User: I have an 86-residue minibinder for a DUF3343 domain-containing protein from Eubacteriales. How does it sit?

Target: MRKKELRVIVSFSTTTQAIAMEEAAVSEGLEGRLIPIPLQITADCGLAWSEPVRTKEVLEKVLEEKHLEYDRMTELVI

Starting design: SNEYERELEHLMDFLYLFVDGLEEGKGYSRATEERAIKALLKIKENVDEEVKEFARELKEELEKLDQEDEIVKKIRSIVEEILAAQ

Backbone model:
């Protein structure tokens, strides 16, 4: 049922960071959502942000402007 | 509505990814498990045929997991409630 697609994945060191990302995303109208962290990514937090590739630049701007802390950003097919 | 359908799709996607991760051997934090449970409870709030189809698919995948795992038991319990709904 679920189809895989290329996504921008942002990982976090803490649950607090992940929730802060979600709150900013709602405020800024980002299209992404929190997901369970993919196996391909090692991080201390089990939640990751998944964003469409087409809105990557908007995501990056929000992360910078809101001073959101995160671990790393990568693109994965999930 | 369009908004409801998009939210439902996101909640289901979270659960699909969560169970897929468990099948691949991923151990998730309590916070991630709690979010999966909350998502499933939100899905249960309005059970129609699409939601039951989702629950049947999820049940099939859950059967591949350790049935004594506490998070598996919790998710399975809610899935069975969804399937039993009128």
């Amino acid at each position: 049922m679920r189809k895989k697609e290329l996504r921008v994945i942002v990982s976090f060191s803490t649950t607090t960071q992940a929730i802060a990302m979600e709150e900013a995303a709602v405020s800024e109208g980002l299209e992404g959502r929190l997901i369970p962290i993919p196996l391909q990514i090692t991080a201390d937090c089990g939640l990751a942000w998944s964003e469409p590739v087409r809105t990557k630049e908007v995501l990056e701007k929000v992360l910078e402007e809101k001073h959101l802390e995160y671990d790393r950003m990568t693109e994965l097919v999930i | 509505s369009n908004e409801y359908e998009r939210e439902l799709e996101h909640l289901m996607d979270f659960l699909y990814l969560f169970v897929d991760g468990l099948e691949e051997g991923k151990g998730y934090s309590r916070a991630t498990e709690e979010r999966a449970i909350k998502a499933l409870l939100k899905i249960k709030e309005n059970v129609d045929e699409e939601v039951k189809e989702f629950a049947r698919e999820l049940k099939e995948e859950l059967e591949k997991l350790d049935q004594e795992d506490e998070i598996v038991k919790k998710i399975r319990s809610i899935v069975e409630e969804i399937l039993a709904a009128q």

Advisor: All structures and outcomes here are computed, not measured. The binder's first helix lays Phe14, Leu17 and Phe18 over a target strand carrying Leu34, Ile35 and Pro36, while its Asp13 pairs with target Arg2. The following binder loop reaches target Pro36 and Leu39, and the second helix meets target Thr15, Glu22 and Leu47.

User: For the first trial, does leucine in place of the binder's Glu53 give the target a stronger partner?

Advisor: No, a predicted equivalent. Neither side chain makes steady target contact from this spot on the third helix. The starting design stays.

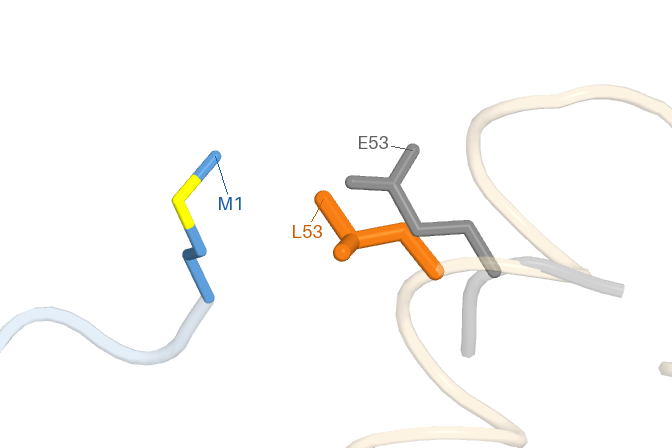
Leucine in place of Glu53 near target Met1, with old side chains gray, new ones orange and target residues blue. Here and below, any dashes link polar atoms that lie close in one sampled model; some don't hold up in repeat predictions, and the text doesn't count them.

User: Is the effect of glutamate in place of Asp13, with isoleucine in place of Ala31, positive, negative or null?

Advisor: About null, as predicted, so neither is kept. Glu13 preserves the salt bridge to target Arg2, though with less packing, and Ile31 rests on target Thr15 as alanine does.

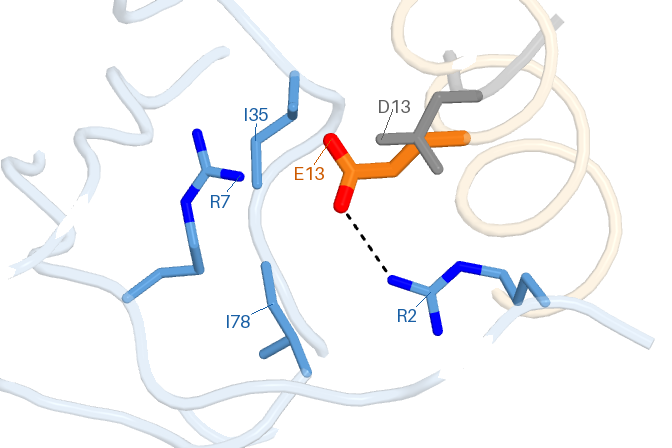
Glutamate in place of Asp13, with target Arg2, Arg7, Ile35 and Ile78.

User: Summarise the consequence of alanine in place of Glu7 and valine in place of Leu17.

Advisor: Greatly reduced predicted binding. Shorter Val17 retains target Ile35 and Pro36 but misses Arg2. Ala7 gives up a marginal contact with target Arg33, which binder Asp13 now engages. The shortened hydrophobic side chain is a plausible cause, but the swaps aren't separated.

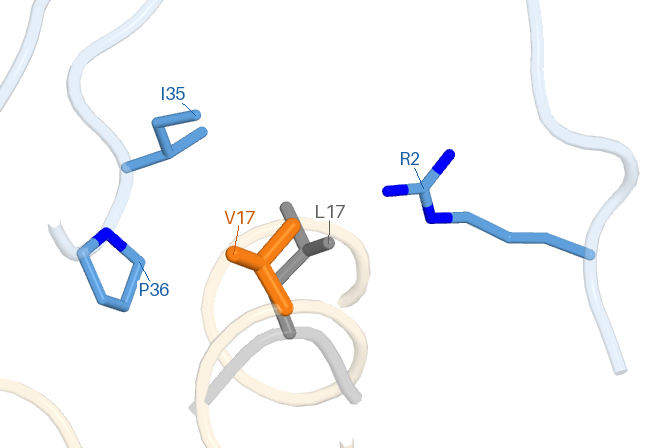
Valine in place of Leu17, with target Arg2, Ile35 and Pro36.

User: Is the variant with glutamine in place of Arg35 a stronger binder?

Advisor: No, it is predicted to be weaker. Glutamine still lies against target Leu47 but loses arginine's salt bridge to target Glu22. A new pairing of binder Asp13 with target Arg33 apparently cannot compensate.

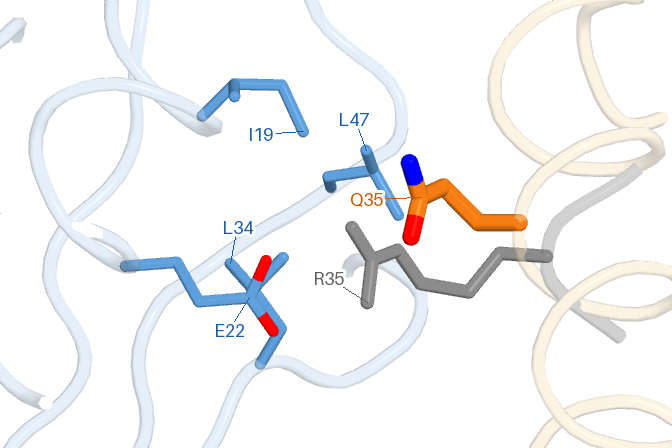
Glutamine in place of Arg35, with target Ile19, Glu22, Leu34 and Leu47.

User: Does tyrosine in place of Leu17 make a stronger partner?

Advisor: No, a weaker one in the prediction. Tyrosine keeps leucine's contacts, hydrogen-bonds to target Arg2 and reaches target Ile78. Those gains don't explain the decline; perhaps the ring fits less comfortably.

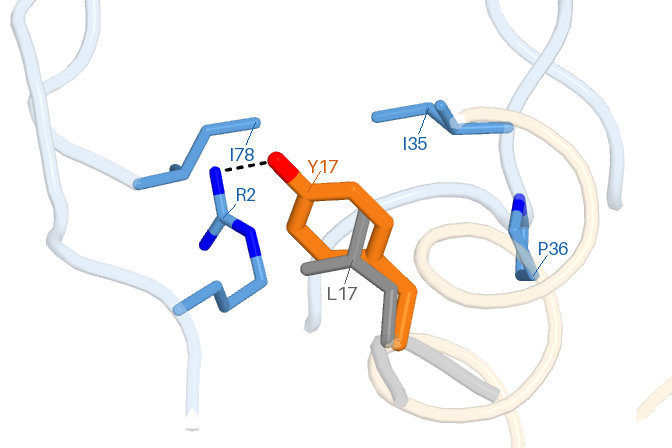
Tyrosine in place of Leu17, with target Arg2, Ile35, Pro36 and Ile78.

User: What is the effect of alanine in place of His10, isoleucine in place of Leu17, and aspartate in place of both Glu57 and Glu80?

Advisor: Negative for predicted affinity. Ala10 only grazes target Arg33, where histidine rests against it, although binder Asp13 picks up that arginine. Ile17 meets the same target residues as leucine, and binder positions 57 and 80 have little or no contact. No single cause stands out.

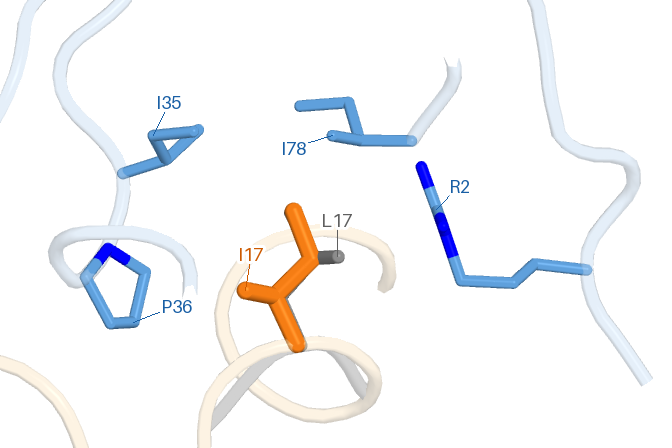
Isoleucine in place of Leu17, with target Arg2, Ile35, Pro36 and Ile78.

User: Summarise the result of glutamate in place of Asp13, valine in place of Phe14, methionine in place of Tyr16 and glutamine in place of Glu53.

Advisor: Modelled binding falls sharply. Phe14 spans target Leu34, Ile35, Pro36 and Leu47, whereas valine reaches only Pro36. Met16 lets go of target Arg2, Glu13 keeps its salt bridge, and Gln53 stays off the interface. Losing the phenylalanine ring is the leading suspect.

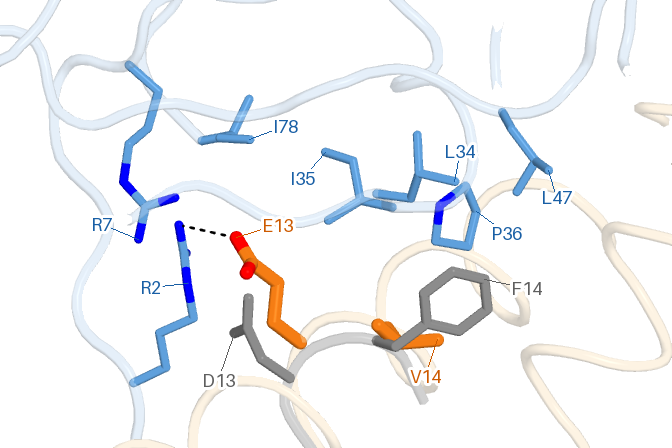
Valine in place of Phe14 and glutamate in place of Asp13, with target Arg2, Arg7, Leu34, Ile35, Pro36, Leu47 and Ile78.

User: Is the binder stronger with methionine in place of Phe14?

Advisor: No, it is predicted to be far weaker. Methionine likewise retains only target Pro36, and binder Leu17 slips off that proline. New contacts elsewhere don't rescue it. This lone swap suggests the patch needs a broad, rigid ring as well as hydrophobic character.

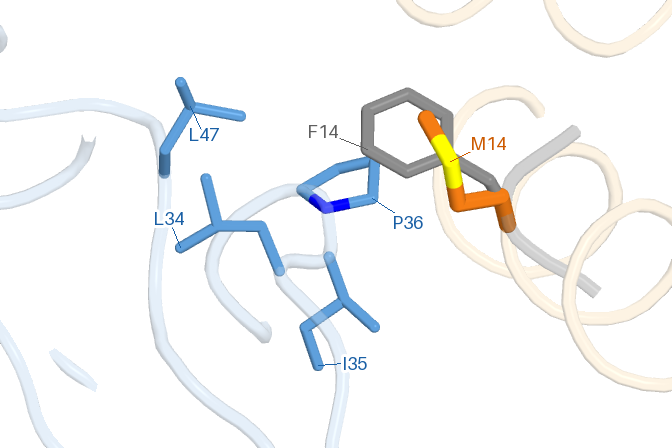
Methionine in place of Phe14, with target Leu34, Ile35, Pro36 and Leu47.

User: Does tyrosine in place of both His10 and Phe18 give a stronger partner?

Advisor: No, a much weaker one, as computed. The binder shifts: Tyr10 leaves target Arg33 for the hydrophobic patch, displacing binder Phe14 from target Leu34, Ile35 and Leu47. Tyr18 loses target Pro36. The new ring at 10 may be competing for Phe14's site.

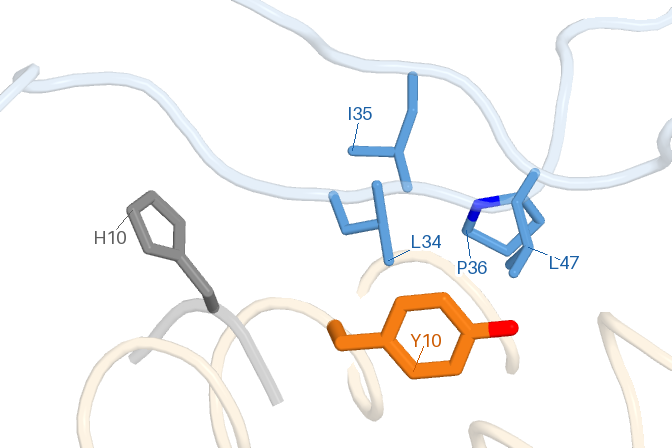
Tyrosine in place of His10, with target Leu34, Ile35, Pro36 and Leu47 and the old binder laid onto the new pose.

User: Is the effect of tryptophan in place of Tyr28 positive, negative or null?

Advisor: Positive for predicted affinity, making this the best design so far. The larger ring in the binder's loop covers target Ile37 as well as Pro36. That broader coverage probably helps, even though binder Phe18 draws back from Pro36.

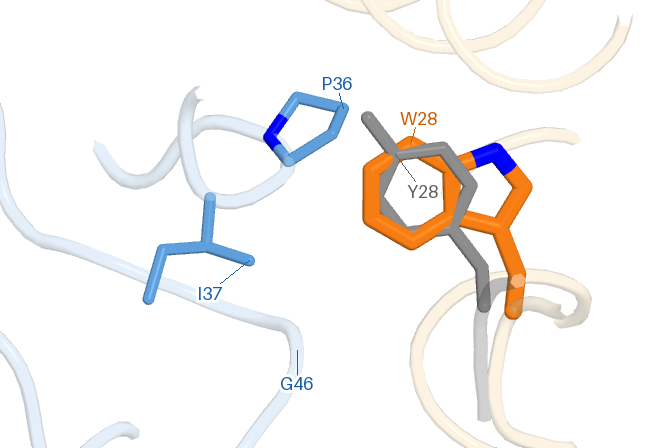
Tryptophan in place of Tyr28, with target Pro36, Ile37 and Gly46.

User: Summarise the outcome of aspartate in place of Tyr16, phenylalanine in place of Trp28, serine in place of Thr32 and methionine in place of Glu61.

Advisor: Greatly reduced binding is expected. Phe28 misses target Ile37, and Ser32 trades packing against target Leu47 for a hydrogen bond to the Gly46 backbone. Asp16 meets target Met1 as well as Arg2, while Met61 only brushes Met1. Thinner hydrophobic coverage may be responsible.

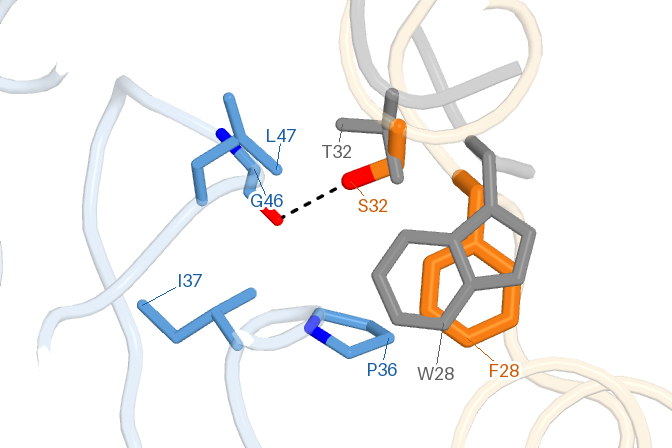
Phenylalanine in place of Trp28 and serine in place of Thr32, with target Pro36, Ile37, Gly46 and Leu47.

User: Is the variant with asparagine in place of Gly21 and arginine in place of Lys26 stronger than the best design so far?

Advisor: No, weaker by prediction. Asn21 adds a hydrogen bond to the backbone of target Ile37. Arg26 keeps lysine's packing on target Leu39 and bonds to the backbone there and at Ile41. Binder Leu17 loses target Arg2, but the contacts don't clearly explain the drop.

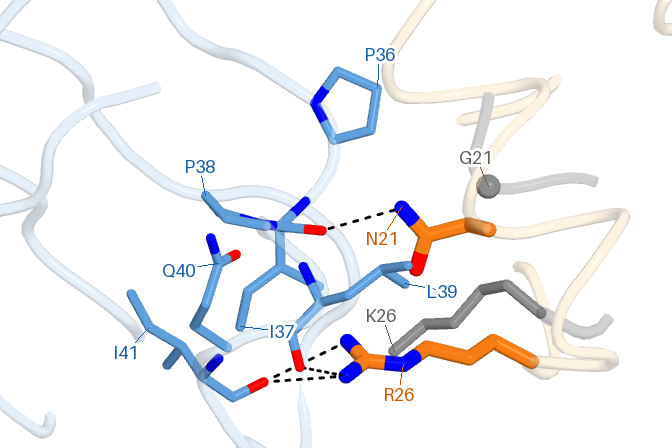
Arginine in place of Lys26 and asparagine in place of Gly21, with target Pro36 through Ile41.

User: Do those two swaps, plus leucine in place of Phe18 and lysine in place of Ser77, give a stronger partner?

Advisor: Yes, a stronger predicted partner, and all four carry forward. Leu18 settles against target Pro36, which phenylalanine only skims, while binder Trp28 leaves it. Asn21 again bonds to target Ile37, and Arg26 to the backbone of target Pro38, Leu39 and Ile41. Binder Asp20 gains target Leu39, though Tyr16 and Leu17 lose target Arg2. Since Lys77 makes no steady contact, Leu18 more likely makes the difference, perhaps by letting the polar pair seat better.

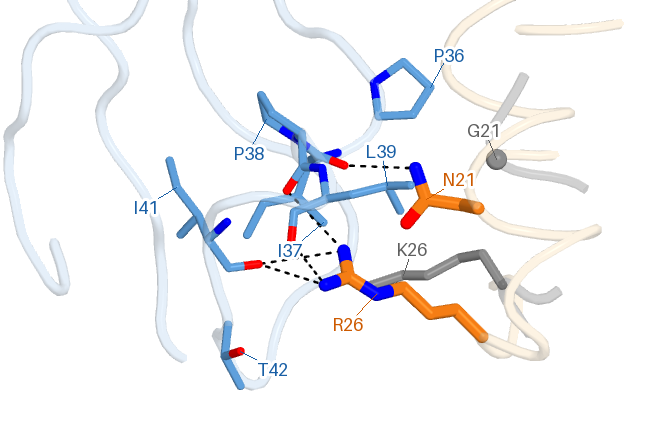
Arginine in place of Lys26 and asparagine in place of Gly21, with target Pro36, Ile37, Pro38, Leu39, Ile41 and Thr42.

User: What is the effect of aspartate in place of Glu9, serine in place of Leu17, glutamine in place of Asn21 and alanine in place of Arg26?

Advisor: Strongly negative in the model, and the binder shifts. Asp9 loses target Arg2, Ser17 loses target Pro36, and Gln21 moves its backbone bond from target Ile37 to Pro36. Ala26 still touches target Leu39 but cannot make arginine's hydrogen bonds. Any of these could contribute.

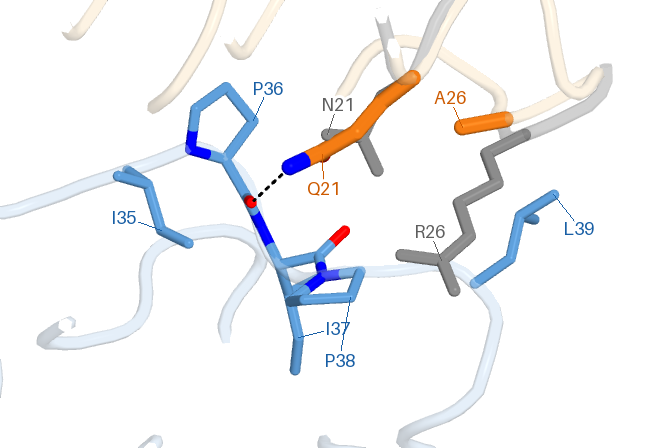
Alanine in place of Arg26 and glutamine in place of Asn21, with target Ile35 through Leu39 and the old binder laid onto the new pose.

User: Summarise what alanine in place of Leu17 does.

Advisor: It greatly reduces predicted binding. Alanine keeps target Pro36 but cannot reach Ile35, and binder Leu18 loses the proline. Taken with the tyrosine result, this suggests the site suits leucine's intermediate size and shape.

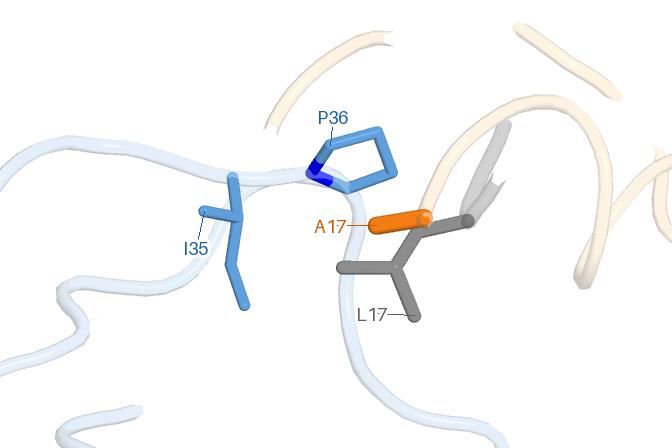
Alanine in place of Leu17, with target Ile35 and Pro36.

User: Is the variant with tyrosine in place of Trp28 stronger?

Advisor: No, equivalent as modelled, so tryptophan stays. In the current design neither ring holds steady target contact. Tryptophan's earlier advantage seems to depend on its neighbours.

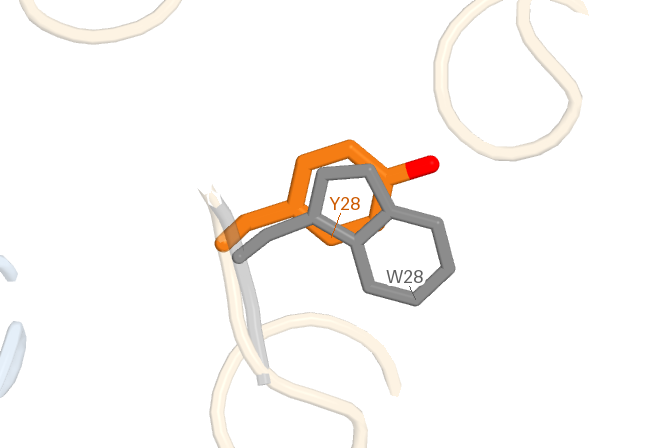
Tyrosine in place of Trp28, with no target residue close enough to draw.

User: Does glutamate in place of His10, with valine in place of Ala31, give a stronger partner?

Advisor: Yes, stronger by prediction, and it becomes the best design so far. Glu10 adds a salt bridge to histidine's contact with target Arg33, and binder Asp13 joins in as Glu7 lets go. Val31 nestles against target Thr15 and Leu47, which alanine hardly reaches. Matched charge and fuller packing could both help.

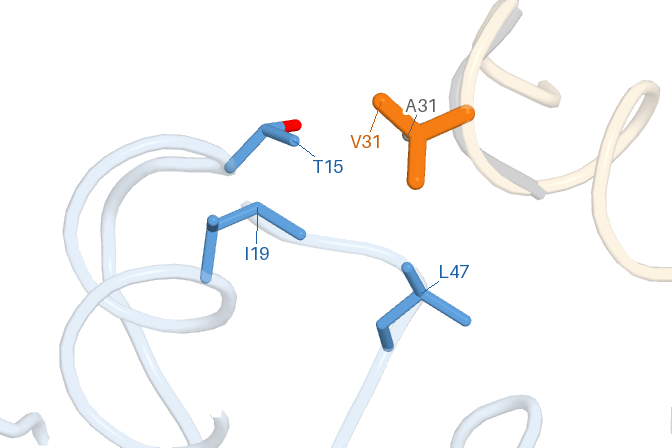
Valine in place of Ala31, with target Thr15, Ile19 and Leu47.

User: What is the effect of phenylalanine in place of Leu17, valine in place of Asp20, leucine in place of Val31 and lysine in place of Arg35?

Advisor: Negative for computed affinity. Phe17 spreads onto target Arg2, Pro38 and Ile78, while binder Leu18 loses target Pro36. Leu31 trades target Thr15 for Ile19. Val20 keeps target Leu39, and Lys35 keeps the bridge to target Glu22. Crowding at 17 is possible but unproven.

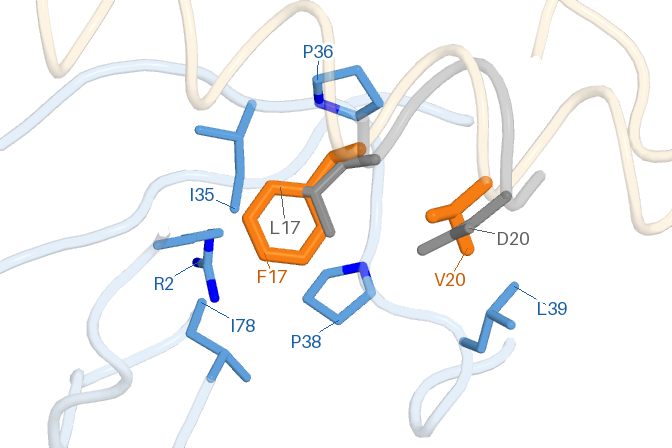
Phenylalanine in place of Leu17 and valine in place of Asp20, with target Arg2, Ile35, Pro36, Pro38, Leu39 and Ile78.

User: Which design comes out best overall?

Advisor: The one that adds Glu10 and Val31 to Leu18, Asn21, Arg26, Trp28 and Lys77. It is predicted to bind far better than the start, with a confidently modelled interface.

Final design: SNEYERELEELMDFLYLLVDNLEEGRGWSRVTEERAIKALLKIKENVDEEVKEFARELKEELEKLDQEDEIVKKIRKIVEEILAAQ

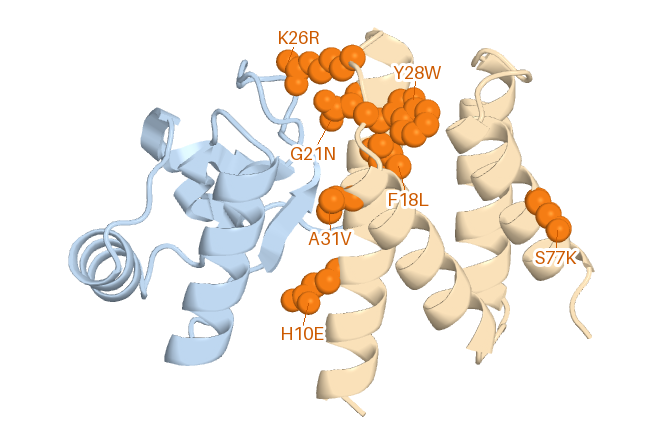
The whole final complex, with the target pale blue, the binder pale orange and side chains that differ from the start as orange spheres.

User: What does this target want from a binder?

Advisor: The predictions favor a fitted hydrophobic centre over target Ile35, Pro36 and Leu47, with phenylalanine at binder position 14 and leucine at 17. Leu18, Val31 and Thr32 extend that packing in the best design.

Around it, they favor acidic side chains at binder positions 10 and 13 facing target Arg33 and Arg2, and a positive charge at 35 facing target Glu22. Binder Asn21 and Arg26 donate hydrogen bonds to the target's loop backbone from Ile37 to Ile41, but the pair improves the prediction only alongside Leu18 and Lys77.

They disfavor smaller side chains at binder positions 14 and 17, aromatic rings at 17, a neutral replacement at 35 and possibly a bulky ring at 10. Extra contacts alone are an unreliable guide, so each swap is best judged together with its neighbours.